Student: A loop arginine stands out on this target, an immunity protein from Enterobacterales, because both chains of the starting antibody Fv converge on it.

The target reads: MSIMEKIIQNETVEDVLLAFTPNTAYQGIERMYVRYRFNIVSNRELLFTYQRLIKEAKLAEDEKGHTLKGPNWKEPKFVTDKKYGVE

The starting Fv reads: VH: EVQLVQSGAEVKKPGESLKISCKGSGYTFTDYFIGWVRQMPGKGLEWMGIIYPEDSLARYSPSFQGQVTISADKSITTAYLQWSSLKASDTAMYYCARSKSFSLFLARHWGQGTLVTVSS VL: DIVMTQTPLSSPVTLGQPASISCRSSQSLVYDDEYTLLYWLQQRPGQPPRLLIYEVSNRFSGVPDRFSGSGAGTDFTLKISRVEAEDVGVYYCMQGLKFPETFGGGTKVEIK

Computed backbone of the complex, before any changes:
């Protein structure tokens, strides 16, 4: 089981989006959920969590639709704690 | 300008194979999903499935799982819908649609449609 | 799958008069007590469908204000306040709550 699959399976949707979408576009993370936790995509949780994070200024999008860290962004605890030995 | 241009109308017999195409232009093809929708004569719309062309990850509505194959060739910015053995009940208009997300309710760009007629 | 039921099947209307289209879902379309994921599409003769109304009542850009949506839970309505010749076509409701997205059977609006 890849590290990415472990993270997708074990961390909250919000924390995964905060950790990875500033470096990987939303579509890039969405396809991982399609692969590993399809119910999060099919029940719309991923999409509406992402939109909420934009609305709360925890994430932002530039003019070309790239995801950036927003003014209210905070590093997720699993990243700060190096839970998976990366980042 | 974003465009989705579909292949032309097809007249086929039951049991024949068919592959229809949807060519995207005016955008970065690998950044968006392409979905396929069926419209049977005099009937409503049905979502068939969707693909992410960058890695060819495809998902199907349950009633279409195993009935069709959705694929893409990112080198020519084209998505495909394919039958190995057509049935008369496959007679329909088929649309492709582009979405930034896995969801067709966000699809804002549609192809012009491909009419497929399957008859003896 | 969520079943979407539209009435009427056909709505002949005199130019300049209102039209009203009903849509019912087999279950609530409310997401997280905040969003109601009901969409309306318009398909003019010989054209692909286009998005008209999102989340019950919000018009997409370029959609005239004579189109309005309303409803809650499982019961929804699309109204055209004054039908124009360009409004001829088939109208579909669609749920966005669960994969696969499903459509109503369509309502044909035509001038009588």
């Amino acid at each position: 089981m890849s590290i990415m699959e472990k993270i997708i399976q074990n961390e909250t949707v919000e924390d995964v989006l905060l950790a990875f979408t500033p470096n990987t576009a939303y579509q890039g993370i969405e396809r991982m959920y399609v692969r590993y936790r399809f119910n999060i995509v099919s029940n719309r949780e991923l999409l509406f969590t992402y939109q909420r994070l934009i609305k709360e200024a925890k994430l932002a999008e530039d003019e070309k639709g790239h995801t950036l860290k927003g003014p209210n962004w905070k590093e997720p605890k699993f990243v700060t704690d190096k839970k998976y030995g990366v980042e | 300008e974003v465009q989705l241009v579909q292949s032309g109308a097809e007249v086929k017999k039951p049991g024949e194979s068919l592959k229809i195409s949807c060519k995207g232009s005016g955008y970065t093809f690998t950044d968006y999903f392409i979905g396929w929708v069926r419209q049977m004569p005099g009937k409503g719309l049905e979502w068939m499935g969707i693909i992410y062309p960058e890695d060819s990850l495809a998902r199907y509505s349950p009633s279409f799982q195993g009935q069709v194959t959705i694929s893409a060739d990112k080198s020519i910015t084209t998505a495909y819908l394919q039958w190995s053995s057509l049935k008369a009940s496959d007679t329909a208009m088929y649309y492709c649609a582009r979405s930034k997300s896995f969801s067709l309710f966000l699809a804002r760009h549609w192809g012009q449609g491909t009419l497929v007629t399957v008859s003896s | 799958d969520i079943v979407m039921t539209q009435t009427p099947l056909s709505s002949p209307v005199t130019l300049g008069q209102p039209a009203s289209i009903s849509c019912r879902s087999s279950q609530s379309l409310v997401y997280d007590d905040e969003y109601t994921l009901l969409y309306w599409l318009q398909q003019r003769p010989g054209q692909p469908p286009r998005l008209l109304i999102y989340e019950v009542s919000n018009r997409f850009s370029g959609v005239p204000d004579r189109f309005s949506g309303s409803g809650a839970g499982t019961d929804f309505t699309l109204k055209i306040s004054r039908v124009e010749a360009e409004d001829v076509g088939v109208y579909y409701c669609m749920q966005g709550l669960k994969f696969p997205e499903t459509f109503g059977g369509g309502t044909k609006v035509e001038i009588k």

How should I read the results?

Tutor: Every structure and outcome here is computed, and nothing is measured. Numbering runs sequentially along each chain rather than by an antibody scheme. Binder residues carry VH or VL, and all others are the target's. Each mutant is compared with the parent sequence, the best design so far.

Student: What does VH F102V do?

Tutor: It is predicted to stabilize the complex and becomes the parent sequence. Valine keeps the backbone hydrogen bond to Glu30 but gives up the ring's packing against Glu30, Val34, Phe38 and Val41, while VH Phe33 gains contact with Arg31. Perhaps the ring crowds this helical surface.

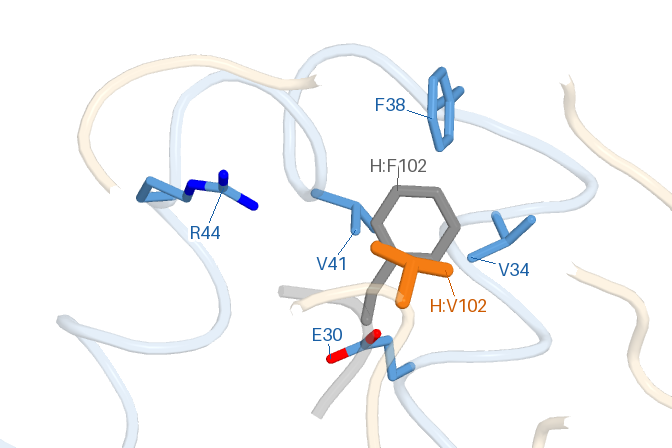
VH F102V, old side chain gray and new orange, with the target's Glu30, Val34, Phe38 and Val41 in blue. Here and below, any dashes link polar atoms that lie close in one sampled model; the text follows the consensus of the predictions, so the two can differ.

Student: And VH R59G with VH V102F?

Tutor: That mutant ranks lower. Glycine loses the arginine's hydrogen bond to the Val34 backbone and its packing against Val34 and Phe38. The restored ring meets Val34, Phe38 and Val41, and VH Ser103 loses its bond to Arg44. Either swap could be responsible.

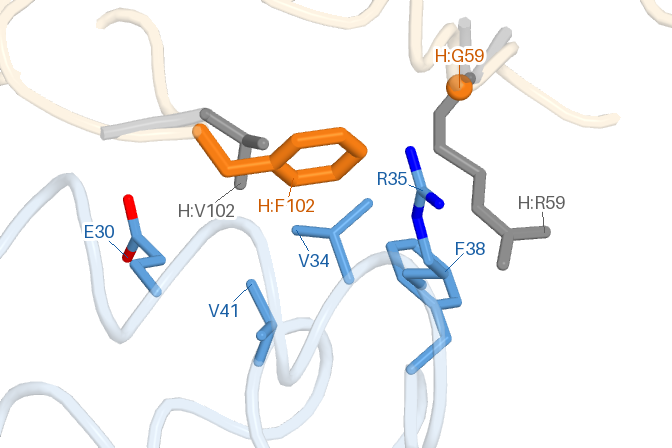
VH R59G and V102F with Glu30, Val34, Phe38 and Val41.

Student: How about VH K100R with VL F99L?

Tutor: The pair is predicted to be harmful. Arginine rests against Gln27, which lysine only grazes, and leucine preserves the contacts with Phe38 and Ser42. These contacts don't explain the decline.

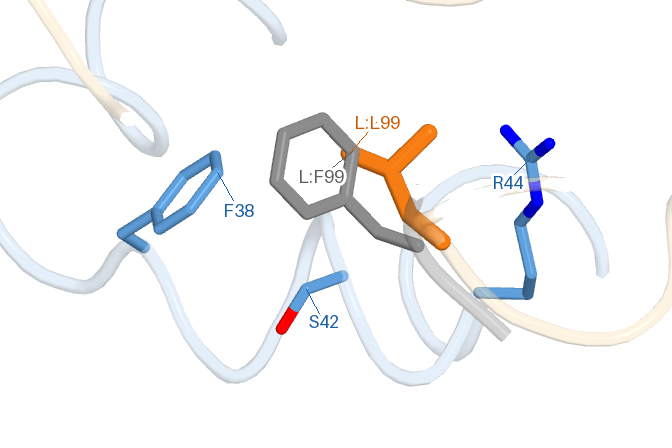
VL F99L with Phe38, Ser42 and Arg44.

Student: What happens with VH A58E?

Tutor: The modelled interface improves, so the swap joins the parent sequence. Neither residue holds a lasting contact with the target, and neighbouring VH Arg59 stops packing against Val34, so the reason is unclear.

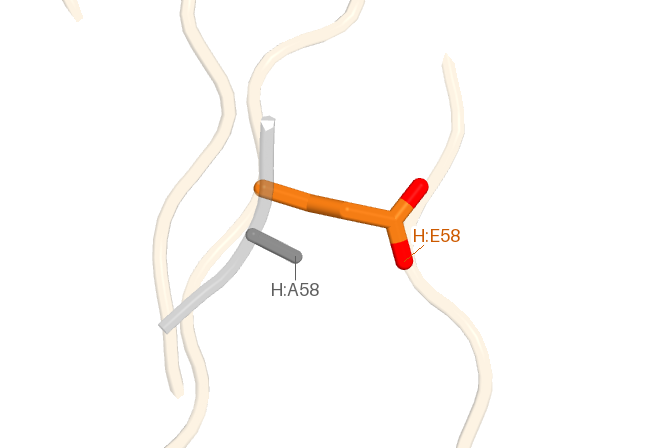
VH A58E, with no target residue near enough to draw.

Student: What about VH Y52E?

Tutor: It is predicted to be strongly deleterious. Tyrosine lies against Gln27 and Arg31. Glutamate forms a salt bridge to Arg31, as does VH Asp31, but VH Asp55 loses its own, and both swapped residue and VH Asp31 let go of Gln27. New charge pairs apparently cannot replace the ring's broad surface.

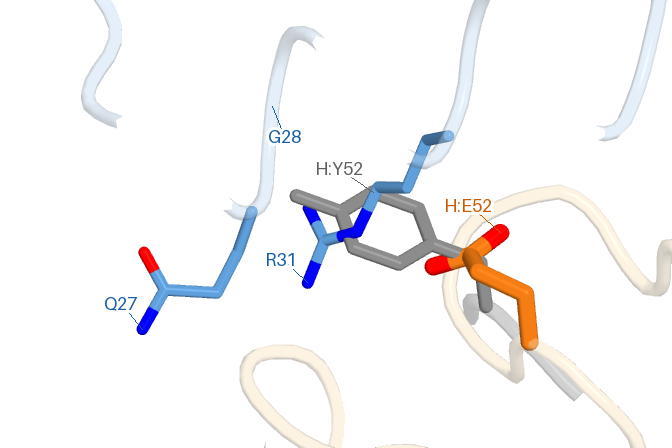
VH Y52E beside Gln27, Gly28 and Arg31.

Student: And VH S101V?

Tutor: The modelled interface deteriorates sharply. Serine's hydrogen bond to Glu30 gives way to packing against Tyr26 and Glu30, and VH Phe105 and VH Leu106 leave Leu47. Covering a carboxylate while removing its partner is probably costly.

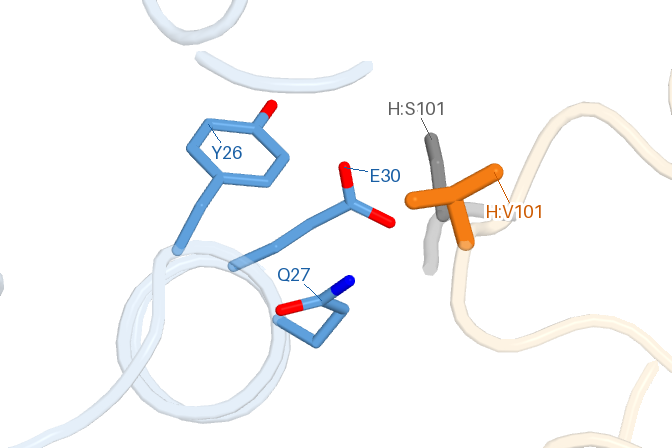
VH S101V with Tyr26, Gln27 and Glu30.

Student: How does VL Y31W fare?

Tutor: It ranks far lower. Tryptophan keeps Phe48 but trades Arg44 for Arg52, while VH contacts with Gln27 and Glu30 are lost. The larger ring may shift the whole Fv.

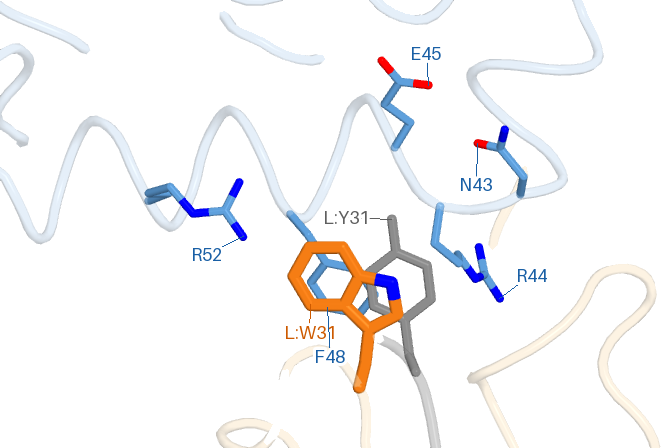
VL Y31W with Arg44, Phe48 and Arg52.

Student: What does VL V56A do?

Tutor: It is predicted to be neutral and is not kept. Neither side chain steadily engages the target, which likely explains the indifference.

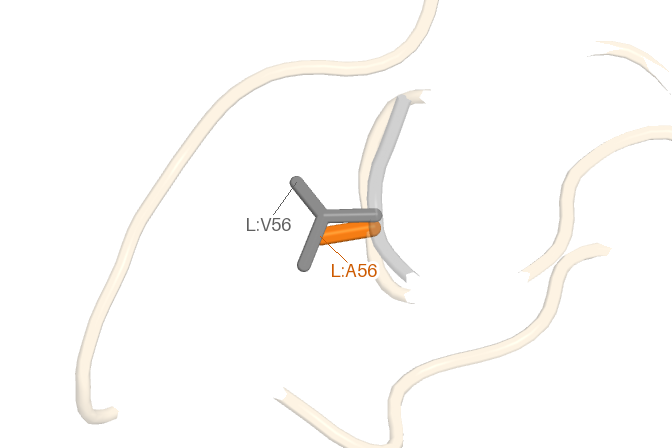
VL V56A, with no target residue within drawing range.

Student: And VH S103I?

Tutor: This swap is predicted to destabilize the complex greatly. Isoleucine touches Arg44 but has no hydroxyl to replace serine's hydrogen bond. VH Phe33 also loses Glu30 and Arg31, suggesting that the bulk disturbs neighbouring loops.

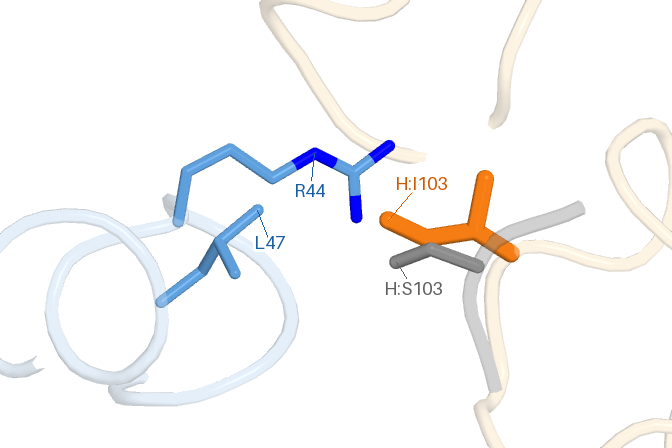
VH S103I beside Arg44 and Leu47.

Student: What about VH L106V?

Tutor: The mutant ranks much lower. Leucine reaches Leu47, and the shorter valine doesn't. That lost hydrophobic contact may matter, or valine's branching near the backbone may reshape the loop.

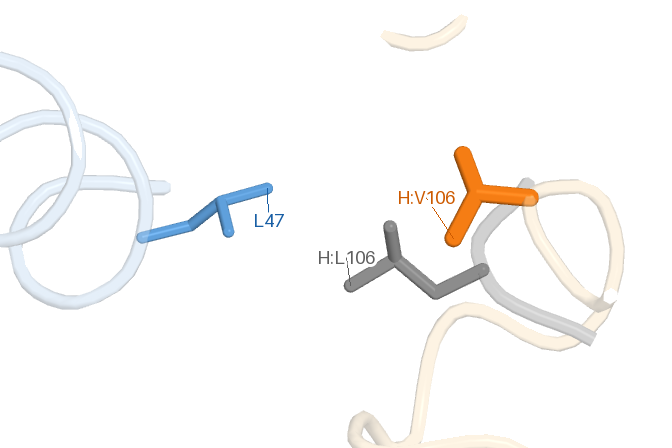
VH L106V with Leu47.

Student: How does VH R59Y compare?

Tutor: It is predicted to be harmless, and the parent sequence stands. Tyrosine loses the hydrogen bond to the Val34 backbone but leans on Val34 and Phe38, and VH Glu54 gains a salt bridge to Arg31. Packing may be enough here.

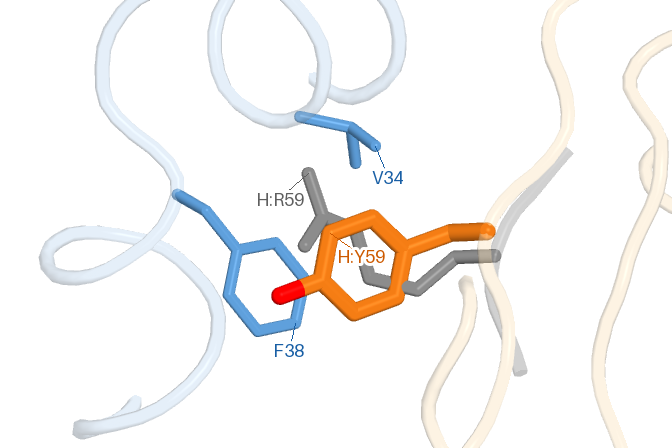
VH R59Y with Val34 and Phe38.

Student: And VL F99I?

Tutor: The modelled interface deteriorates. Isoleucine contacts Ser42 and Arg44 and makes a backbone hydrogen bond with Ser42, but loses Phe38. Some VH contacts with Gln27 and Glu30 also disappear. Ring against ring may seat the Fv better.

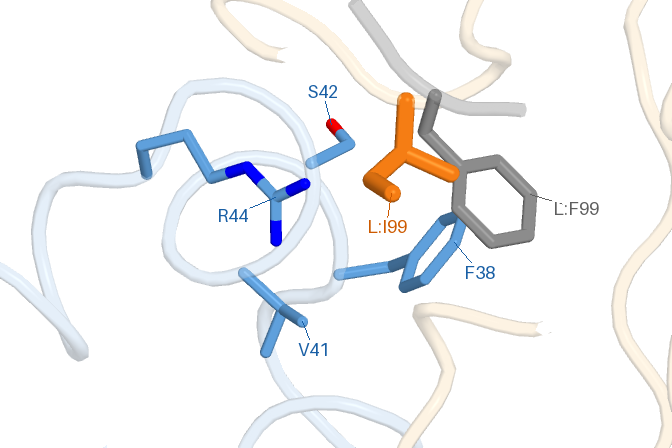
VL F99I with Phe38, Val41, Ser42 and Arg44.

Student: What about VH K100D with VL K98D?

Tutor: Together they are predicted to be very harmful. VH Asp100 still meets Gln27, VL Asp98 loses lysine's faint contact with Arg44, and other VH contacts shift from Gln27 and Glu30 toward Arg31, Val34 and Arg35. Repulsion between VH Asp100 and Glu61 is plausible, but neither swap is isolated.

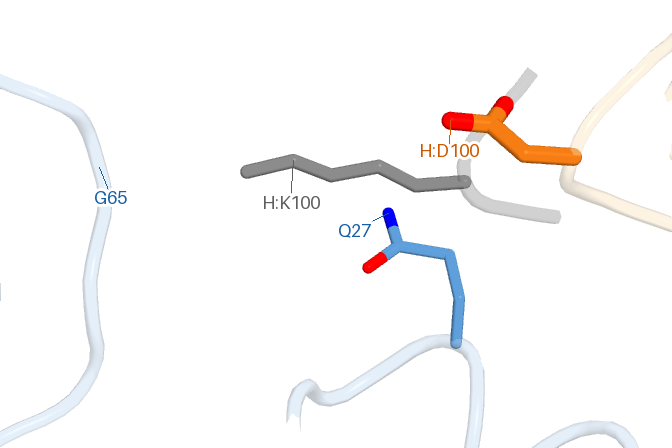
VH K100D with Gln27 and Gly65.

Student: And VH K100R with VL Y31N?

Tutor: This combination is predicted to be beneficial, and both swaps enter the parent sequence. VH Arg100 keeps Gln27 and adds a salt bridge to Glu61. VL Asn31 keeps Phe48 but releases Arg44. VL Asp33 now pairs with Arg52 and VH Glu54 with Arg31, VL Leu97 replaces VL Tyr35 against Phe48, and VH Leu106 leaves Leu47. The added charge pairs may explain the gain, but neither swap earns sole credit, especially as VH K100R ranks lower alongside VL F99L.

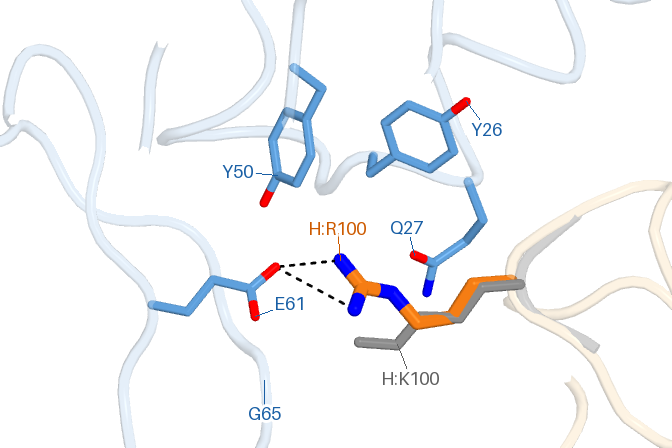
VH K100R with Tyr26, Gln27, Tyr50 and Glu61.

Student: What does VH Y52F do?

Tutor: It ranks about level, so tyrosine stays. Phenylalanine covers Gln27 and Arg31 just as tyrosine does, suggesting that the ring matters more than the hydroxyl.

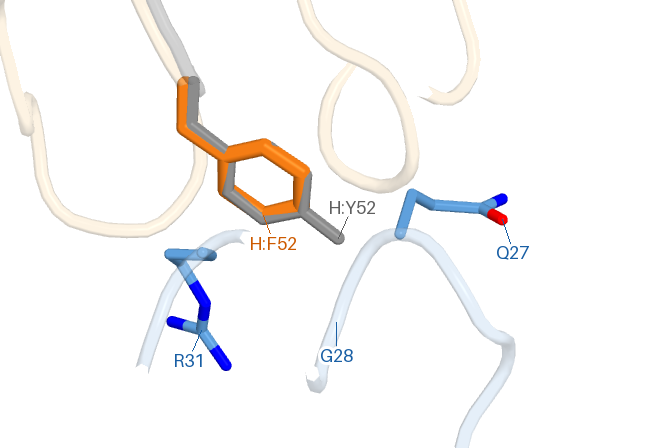
VH Y52F beside Gln27, Gly28 and Arg31.

Student: How about VH R59K?

Tutor: The swap is predicted to be neutral and isn't carried forward. Lysine lies against Phe38 as arginine does, probably because both offer a long carbon stem.

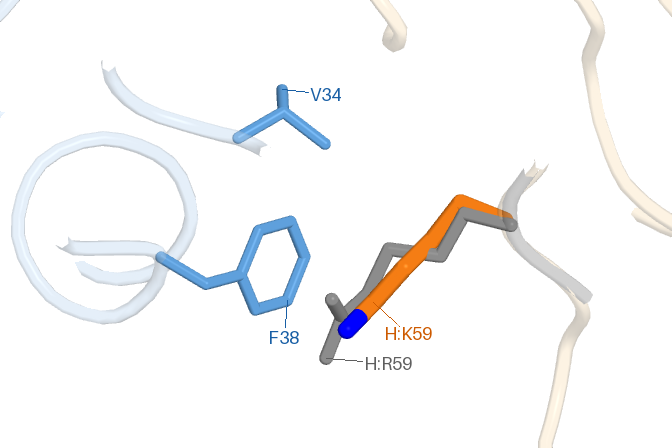
VH R59K with Val34 and Phe38.

Student: And VH F33W with VH V102F?

Tutor: They are predicted to destabilize the complex severely. Tryptophan hydrogen-bonds to Glu30 instead of packing against it, and VH Phe102 again covers Glu30, Val34, Phe38 and Val41. Meanwhile VH Ser101 loses its bond to Glu30, and VH Glu54 its bridge to Arg31. The enlarged side chains may crowd the helix, though their effects can't be separated.

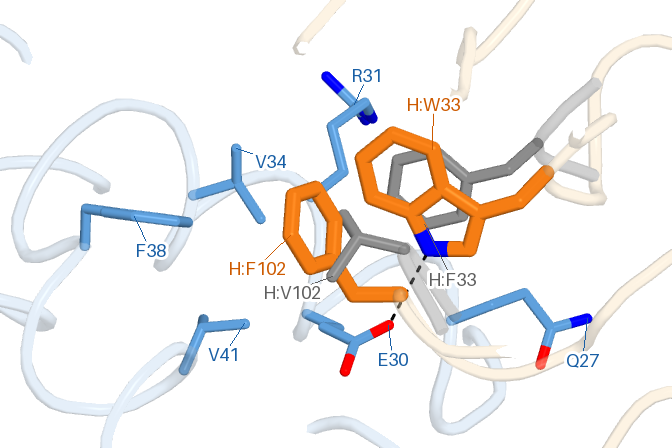
VH F33W and V102F with Glu30, Arg31, Val34, Phe38 and Val41.

Student: What happens with VH S101W?

Tutor: It ranks far lower. Tryptophan spreads over Tyr26, Glu30 and Leu47 but forfeits the hydrogen bond to Glu30. As with valine, extra packing seems a poor substitute for a small hydrogen-bond donor.

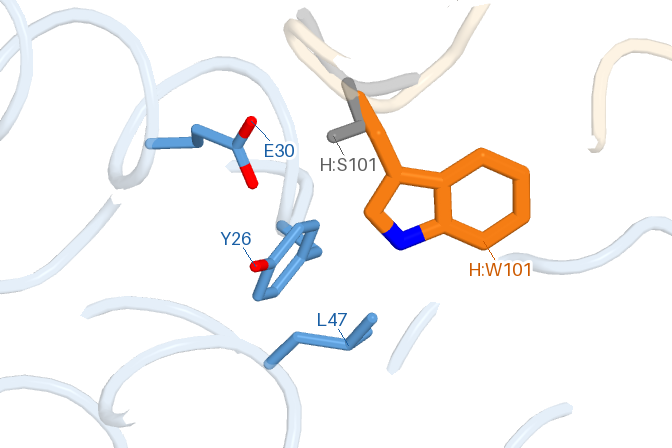
VH S101W with Tyr26, Glu30 and Leu47.

Student: Which design comes out best overall?

Tutor: The one carrying VH A58E, K100R and F102V with VL Y31N. It ranks far higher than the start, and its interface is predicted with confidence.

Its sequence is: VH: EVQLVQSGAEVKKPGESLKISCKGSGYTFTDYFIGWVRQMPGKGLEWMGIIYPEDSLERYSPSFQGQVTISADKSITTAYLQWSSLKASDTAMYYCARSRSVSLFLARHWGQGTLVTVSS VL: DIVMTQTPLSSPVTLGQPASISCRSSQSLVNDDEYTLLYWLQQRPGQPPRLLIYEVSNRFSGVPDRFSGSGAGTDFTLKISRVEAEDVGVYYCMQGLKFPETFGGGTKVEIK

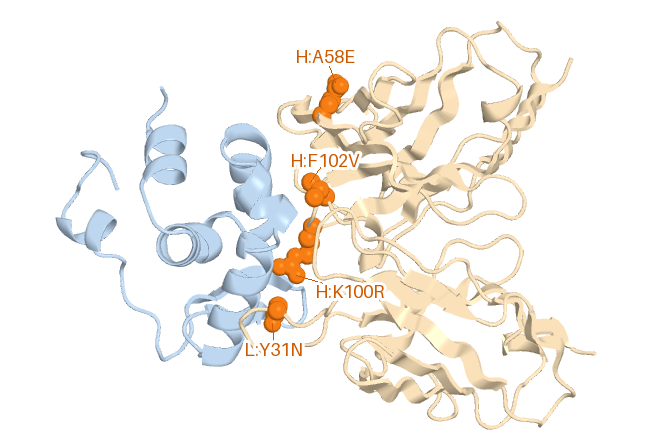
The final complex, target pale blue and binder pale orange, with side chains that differ from the start as orange spheres.

Student: So what does this target want from a binder?

Tutor: The predictions favor small residues at the centre: VH Ser101 and the VH Val102 backbone bond to Glu30, while VH Ser103, VL Glu101 and the VL Gly96 backbone hold Arg44. Around them they favor rings, with VH Phe33 against Glu30 and Arg31, tyrosine or phenylalanine at VH 52 over Gln27 and Arg31, and VL Phe99 against Phe38. VL Asn31, VL Leu37 and VL Leu97 cover Phe48.

Complementary charges complete the modelled site: VH Glu54 and VH Asp55 meet Arg31, VH Arg100 meets Glu61, and VL Asp33 meets Arg52. VH 59 accepts arginine, lysine or tyrosine, all of which reach Phe38.

The predictions argue against hydrophobic replacements for the central serines, shortening VH Leu106, and adding bulk at VH 102 or VL 31. On this target, more contact does not reliably mean a better predicted fit.